Reshaping a two-helix binding face on a cyclophilin-like domain

The target was the cyclophilin-like domain-containing protein from Gemmiger sp. An120, and the binder was a minibinder of 84 residues. Every structure and every binding outcome described here came from computation; none was measured.

Target sequence: MRKWFAISLAALVFLTGCADSASTLPALAEVSSSMEQSSPESAADVSEEETEMKLLVQIGDKTFTARWENNAAARALAERAADSAVTVELRDYGGFEKVGSLGENLPADDRQLTTQTGDIVLYNGNQIVLFYGSNSWSYTPLGHIEDLTGWKEALGKGDVTVRFSAME

Starting binder sequence: SVEEKAKELAKEFNEKLKKAESEEEMRALFQEVRRQFEALFEEYSKNLSPGEKEELFKKFLEMMFELSDKLMERIDEIEKEENQ

Predicted complex (target, then binder):
């Protein structure tokens, strides 16, 4: 029974909560949201030889820009979307994500991830998932919505049709 | 059969969902049944061909969508009761 609490380290939680949580916890949150800022060194160095990919994500009358990943599955979907728009019918799943079949498998490379609002991931190699909440599961990351203004409202409560297309 | 076991999990979820008194509790029940379905899928898919595995996945996913629909209906009921 005590083995399950060996990592609880309740003392660390107290110290973090009591010791200027605004400066320490926000720094961790800033690291988590660094996807918005893209650490200058990392983003600049990594993308020097490769084209940074962005896609348009259309839901109803709203259009969003997603920063796109550079893994095999993400590239495969981006190439499809550049050739012609890719439309996916999504259903609500648990009240914090939308899930829909791509109709084919992509070359997935699943990793244990904790998602956040605006994440776009691949589930089971063939399901497109758009997050407006969070989950921890095995996914292949595809992209992330840059500006979340209106994102939750565009997804709404029910089923949605999402269209992926190239920037232009 | 694996399908019968999945239906038992779904039945248990629906029974617990009816008794749940808050949205937070209902969402926790959904995450529990989600984990149970995933564990069941991993157990039974080990010996399946790729085609059989994909068919089982589709059946489980559709069952989970049905449970998600029940979850959202129950959450809506509580919201309406609180607003009356």

The starting design laid its second and third helices across a patch of target strands and loops. From helix 2, Phe30 packed on target Tyr93 and Gly94, while Arg27 hydrogen-bonded to the backbone of Gly94. From helix 3, Phe57 lay against target Tyr123, Asn124 and Gln127, and Phe65 against target Arg91, Tyr93 and Val99. Glu62 formed a salt bridge with target Arg91. Each step below edited the incumbent, the best design so far.

The first step put aspartate in place of Gln31, serine in place of Asp76 and lysine in place of Glu79. Gln31, on helix 2, packed on target Phe96 and hydrogen-bonded to target Asn135; Asp76 and Glu79, near the end of helix 3, lightly touched target Lys157. In terms of binding the target, the three edits together presumably made the binder far inferior to the incumbent, which stayed unchanged. All three contacts vanished and the pose shifted. One likely factor is charge: two acids near a target lysine had been removed.

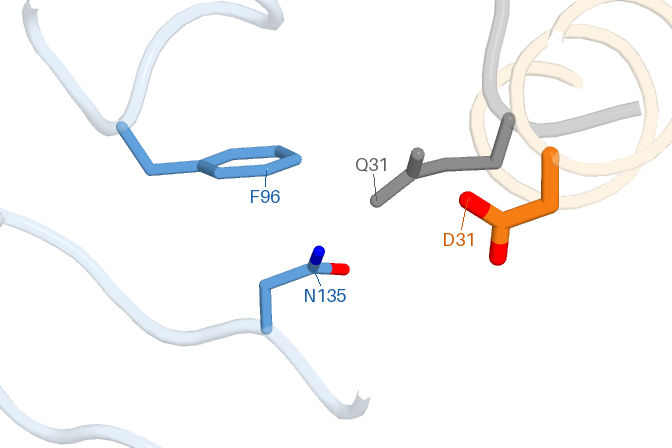
Aspartate (orange) in place of Gln31 (gray), with target Phe96 and Asn135 in blue. Throughout, dashed lines are the polar contacts of just the one model drawn; the text follows the consensus of the predictions, so the two can differ.

The next step placed tyrosine at both Arg34 and Phe57, and asparagine in place of Met72. Arg34 packed on target Tyr93, formed a salt bridge with target Glu97 and hydrogen-bonded to target Tyr139. Phe57 filled its place by target Tyr123, and Met72 packed on target Gly95. The sequence containing these edits was predicted to bound the target much more loosely, so the incumbent stood. The model offered no trustworthy placement for the new side chains. Loss of the charge that had paired with Glu97 probably contributed.

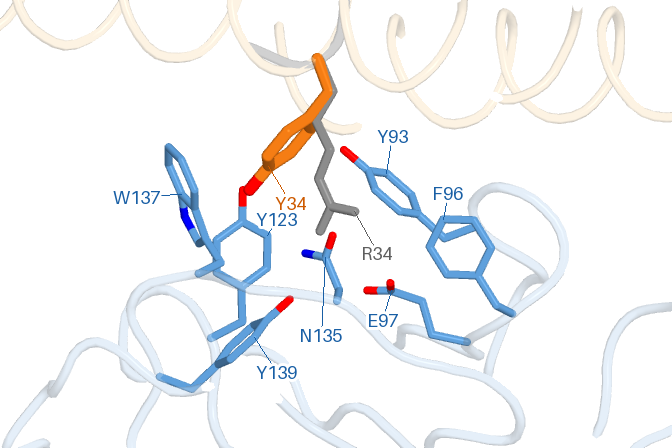
Tyrosine in place of Arg34, laid onto the earlier design's pose, near target Tyr93, Glu97, Asn135, Trp137 and Tyr139.

The third step again put aspartate in place of Gln31, now with glutamine in place of Arg35 and arginine in place of Met64. Arg35 had no steady contact, and Met64, on helix 3, packed on target Tyr93. Relative to the incumbent, this set was predicted to make the interaction with the target much stronger, and all three edits were carried forward. Arg64 kept the packing on Tyr93 and added a hydrogen bond to target Tyr123, while Asp31 touched nothing steadily. The salt bridge from Arg34 to Glu97 was lost. The extra polar contact of Arg64 is a plausible source of the gain, though the edits were not separated.

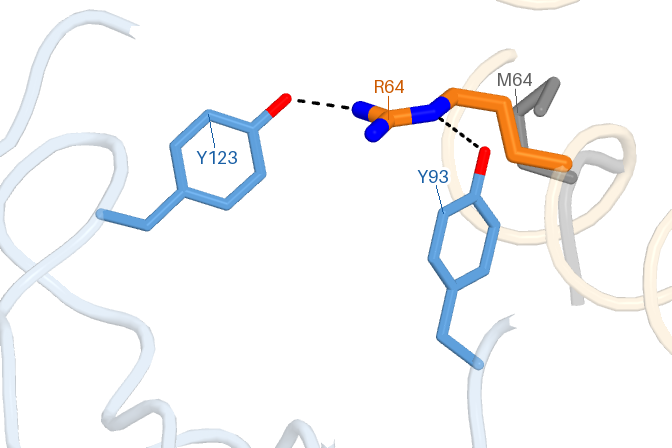
Arginine in place of Met64, with target Tyr93 and Tyr123.

The fourth step put methionine in place of Phe30, threonine in place of Glu38 and aspartate in place of Ser68. Phe30 packed on target Tyr93 and Gly94, Glu38 on target Trp137, and Ser68 on target Tyr93, with a hydrogen bond to the backbone of Gly94. With these edits installed, the binder was expected to prove much inferior, and the incumbent was kept. No dependable pose emerged. Exchanging an aromatic ring for a flexible chain beside Tyr93 may have been part of the cost.

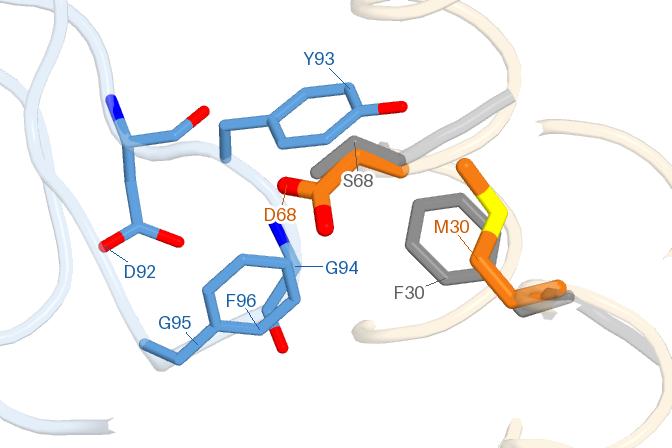
Methionine in place of Phe30 and aspartate in place of Ser68, laid onto the earlier design's pose, near target Tyr93, Gly94 and Phe96.

The fifth step put lysine in place of Arg64, aspartate in place of Phe65 and valine in place of Ser68. Arg64 held target Tyr93 and Tyr123, Phe65 packed on target Arg91, Tyr93 and Val99, and Ser68 reached Tyr93 and the backbone of Gly94. In terms of binding the target, these edits presumably made the binder far inferior to the incumbent, which remained. The interface could not be placed with confidence. A charged, smaller residue at 65 would be a poor substitute for a ring packed on Tyr93 and Val99.

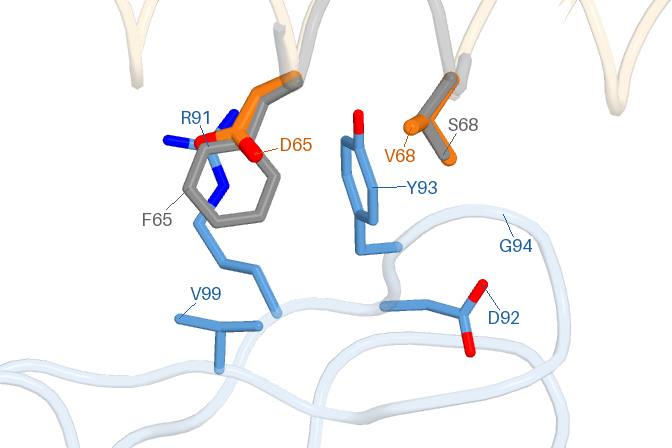
Aspartate in place of Phe65 and valine in place of Ser68, laid onto the earlier design's pose, near target Arg91, Tyr93, Gly94 and Val99.

The sixth step put alanine in place of Arg64 and tryptophan in place of Phe65, two neighbors whose contacts were those just described. The sequence containing both edits was modelled as binding the target much more loosely, and the incumbent held. Again no reliable pose was found. Alanine is too short to replace arginine's polar reach, and tryptophan is bulkier than phenylalanine; either change could have hurt.

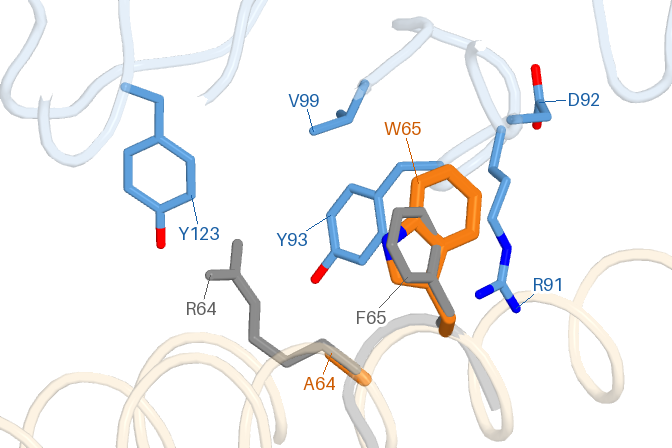
Alanine in place of Arg64 and tryptophan in place of Phe65, laid onto the earlier design's pose, near target Arg91, Tyr93, Val99 and Tyr123.

The seventh step put lysine in place of Glu54, glutamine in place of Arg64 and glutamate in place of Asp69. Glu54, on helix 3, hydrogen-bonded to target Asn124 and Asn126; Asp69 only grazed target Arg91. Relative to the incumbent, the set was predicted to make the interaction with the target weaker, and it was set aside. Lys54 lost both asparagines, and Gln64 kept Tyr93 but not Tyr123. The lost polar contacts fit the result.

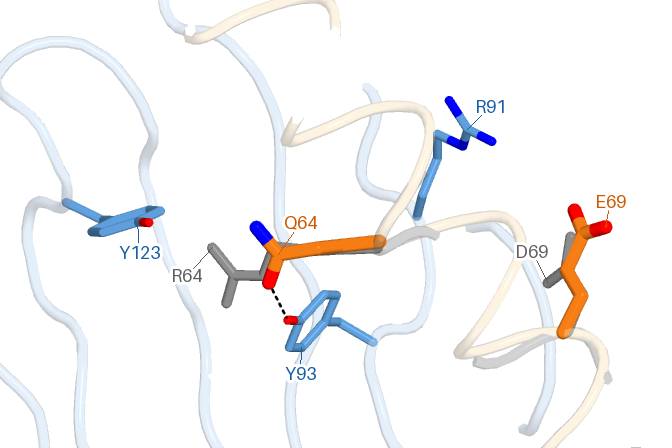
Glutamine in place of Arg64 and glutamate in place of Asp69, with target Arg91, Tyr93 and Tyr123.

The eighth step put alanine in place of Arg34 and aspartate in place of Glu38. Arg34 now packed on target Tyr93 and hydrogen-bonded to target Asn135, and Glu38 packed on target Trp137. With these edits installed, the binder was expected to prove superior, and both were carried forward. Ala34 made only slight contact with Tyr93 and Trp137, Asp38 still packed on Trp137, and the pose shifted. The listed contacts do not explain the gain; a smaller residue at 34 may have allowed a better fit.

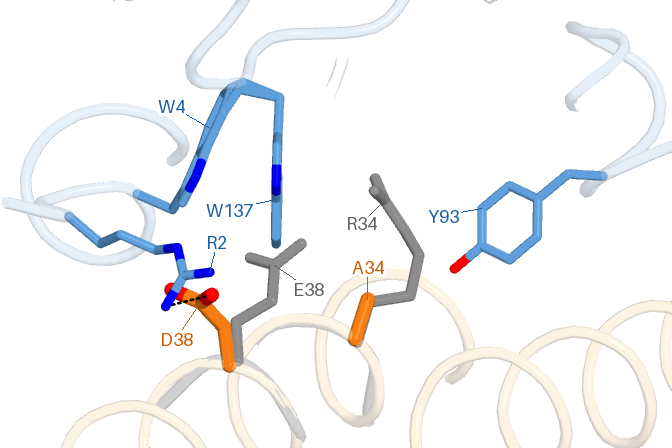
Alanine in place of Arg34 and aspartate in place of Glu38, the old binder laid onto the new pose, near target Tyr93 and Trp137.

The ninth step put lysine in place of Glu42 and methionine in place of Arg64. Glu42 had no steady contact, while Arg64 packed on and hydrogen-bonded to target Tyr93. In terms of binding the target, the pair presumably made the binder far inferior to the incumbent, which stood. Met64 still packed on Tyr93 but had no hydrogen bond, as expected of a nonpolar side chain, and the pose moved.

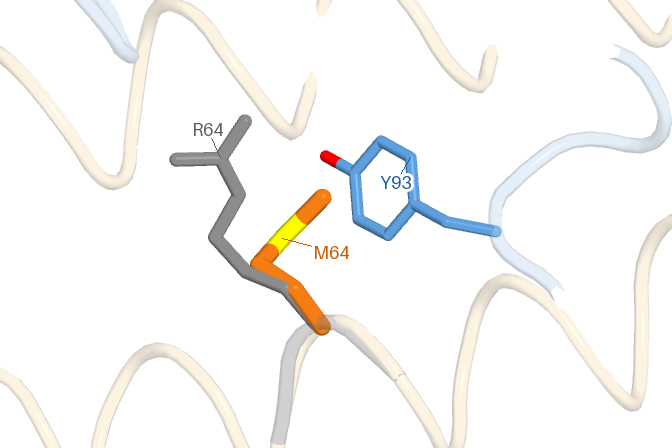
Methionine in place of Arg64, the old binder laid onto the new pose, with target Tyr93.

The tenth step put tryptophan in place of Phe30 and tyrosine in place of Phe57. Phe30 packed on target Tyr93 and Gly94, Phe57 on target Tyr123, Asn124 and Gln127. The sequence containing both edits was predicted to bind the target much more loosely, and the incumbent was retained. Trp30 kept its contacts and added target Phe96, but Tyr57 lost all of its own, and Glu54 lost its bond to Asn126. The added hydroxyl at 57 may have suited that site poorly.

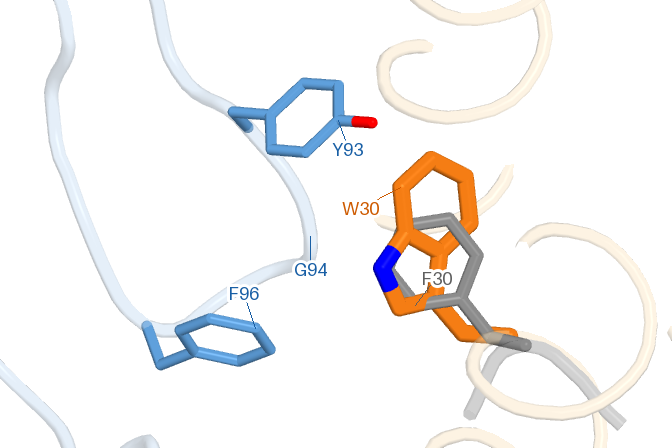
Tryptophan in place of Phe30, with target Tyr93, Gly94 and Phe96.

The eleventh step put lysine in place of Glu42, tyrosine in place of Leu71 and threonine in place of Met72. Glu42 touched nothing steadily, Leu71 brushed target Gly94, and Met72 packed on target Gly94 and Gly95. Relative to the incumbent, the set was predicted to make the interaction with the target stronger, and all three were carried forward. Tyr71 and Thr72 both packed on Gly94. Arg27 exchanged its bond to the Gly94 backbone for packing on target Phe96 and hydrogen bonds to Asn135 and the Ser134 backbone. The larger Tyr71 surface may have helped, but the edits came together.

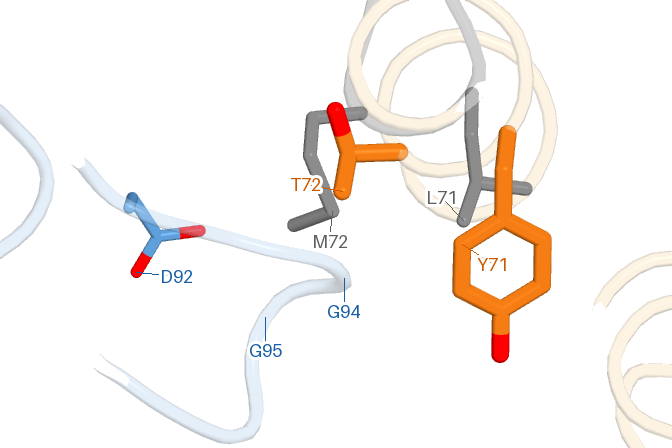
Tyrosine in place of Leu71 and threonine in place of Met72, with target Asp92, Gly94 and Gly95.

The twelfth step put leucine in place of Arg27, threonine in place of Leu61 and phenylalanine in place of Arg64. Arg27 held the contacts just gained, Leu61 lightly touched target Tyr123 and Gln127, and Arg64 packed on target Tyr93 and Trp137 while hydrogen-bonding to Tyr93 and Tyr123. With these edits installed, the binder was expected to prove much inferior, and the incumbent stayed. The model gave no dependable pose. Neither leucine nor phenylalanine can make the side-chain hydrogen bonds of the arginines they replaced.

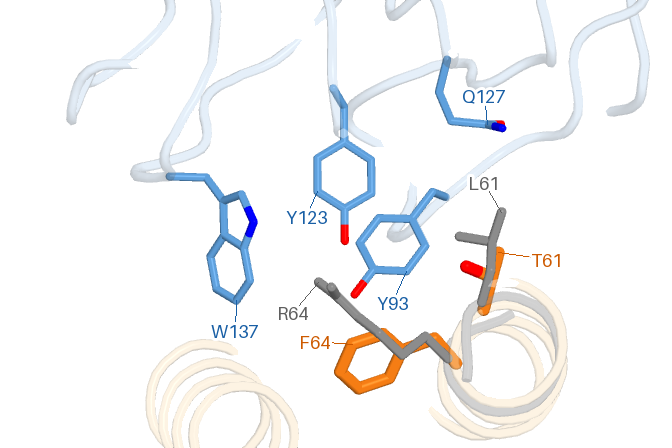
Phenylalanine in place of Arg64 and threonine in place of Leu61, laid onto the earlier design's pose, near target Tyr93, Tyr123, Gln127 and Trp137.

The thirteenth step put aspartate in place of Arg27 and histidine in place of Tyr71, which packed on target Gly94. In terms of binding the target, these edits presumably made the binder far inferior to the incumbent, which was kept. Asp27 held none of arginine's contacts, His71 only skimmed Gly94, and Thr72 lost its packing there. The reversed charge and shorter reach at 27 are likely contributors.

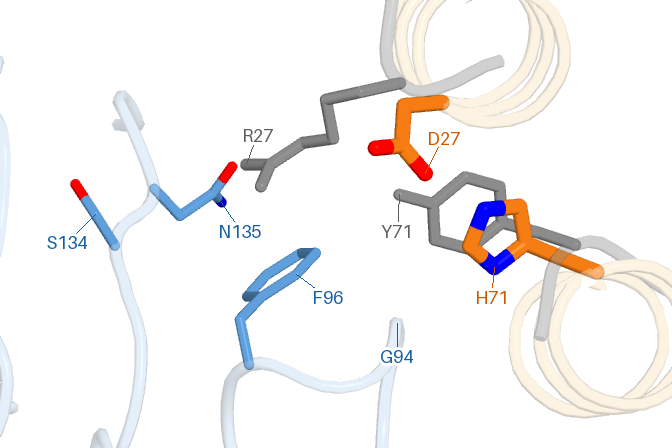
Aspartate in place of Arg27 and histidine in place of Tyr71, with target Gly94, Phe96, Ser134 and Asn135.

The fourteenth step put valine in place of Ala34 and tyrosine in place of both Phe65 and Thr72. Ala34 packed on target Trp137, Phe65 on target Arg91, Tyr93 and Val99, and Thr72 on target Gly94. The sequence containing these edits was modelled as binding the target much more loosely, and the incumbent remained. No pose could be trusted. All three edits added bulk, which may have crowded the interface.

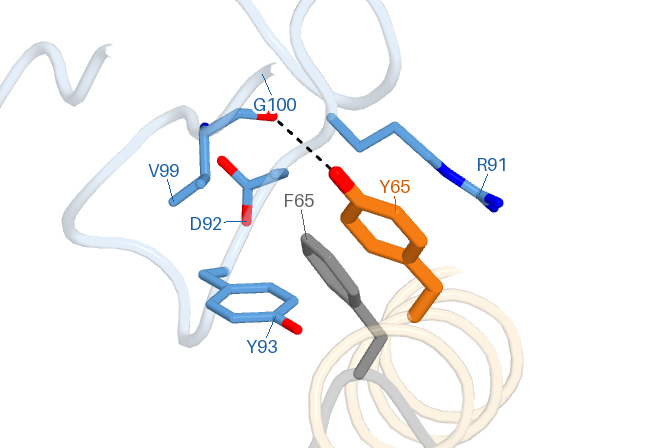
Tyrosine in place of Phe65, with target Arg91, Tyr93 and Val99.

The fifteenth step put glutamate in place of Phe30, asparagine in place of Asp38 and tryptophan in place of Phe65. Phe30 packed on target Tyr93, Gly94 and Phe96, Asp38 on target Trp137, and Phe65 on its usual three partners. Relative to the incumbent, the set was predicted to make the interaction with the target much weaker, and it was not adopted. The placement was again unreliable. A negative charge in place of the Phe30 ring, among target aromatics, is a likely part of the reason.

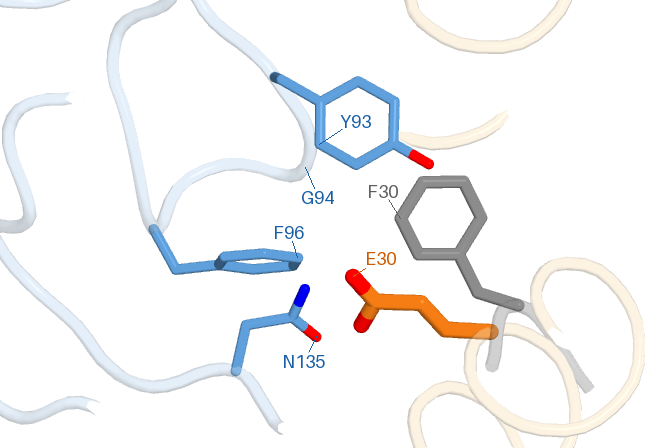
Glutamate in place of Phe30, laid onto the earlier design's pose, near target Tyr93, Gly94, Phe96 and Asn135.

The best design was therefore the one reached at the eleventh step, predicted to bind far more strongly than the start.

Final binder sequence: SVEEKAKELAKEFNEKLKKAESEEEMRALFDEVAQQFDALFKEYSKNLSPGEKEELFKKFLEMRFELSDKYTERIDEIEKEENQ

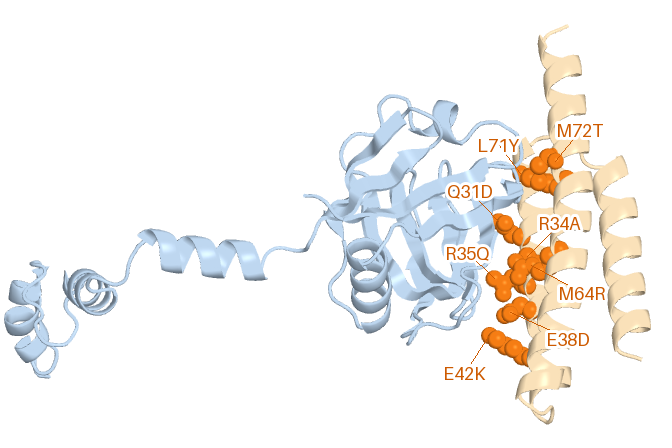
The whole final complex, target pale blue and binder pale orange, with side chains that differ from the start as orange spheres.

Taken together, the predictions favor a binder that surrounds target Tyr93 with aromatic and polar contacts. Positions 30, 57 and 65 each favor phenylalanine: every replacement tried there, even tyrosine or tryptophan, belonged to a losing set, though never alone. Position 64 favors arginine, which can pack on Tyr93 and also hydrogen-bond to the target tyrosines; lysine, glutamine, alanine, methionine and phenylalanine all sat in losing sets. Position 27 also favors arginine, for target Phe96, Ser134 and Asn135, over leucine or aspartate. At 68, serine is favored over aspartate or valine, since it is small and bonds to the Gly94 backbone.

Around target Trp137, alanine at 34 and aspartate at 38 arrived together, so their shares are unknown. Beside Gly94, tyrosine at 71 and threonine at 72 likewise came as a set. Acids at 54 and 62 suit the target's asparagines and Arg91 respectively; lysine at 54 appeared in a losing set, and Glu62 was never tested. Aspartate at 31 appeared in both a losing and a winning set, so it cannot be judged alone. What the predictions advise against is charge in place of the phenylalanines, loss of the arginines at 27 and 64, and added bulk where the fit is already close.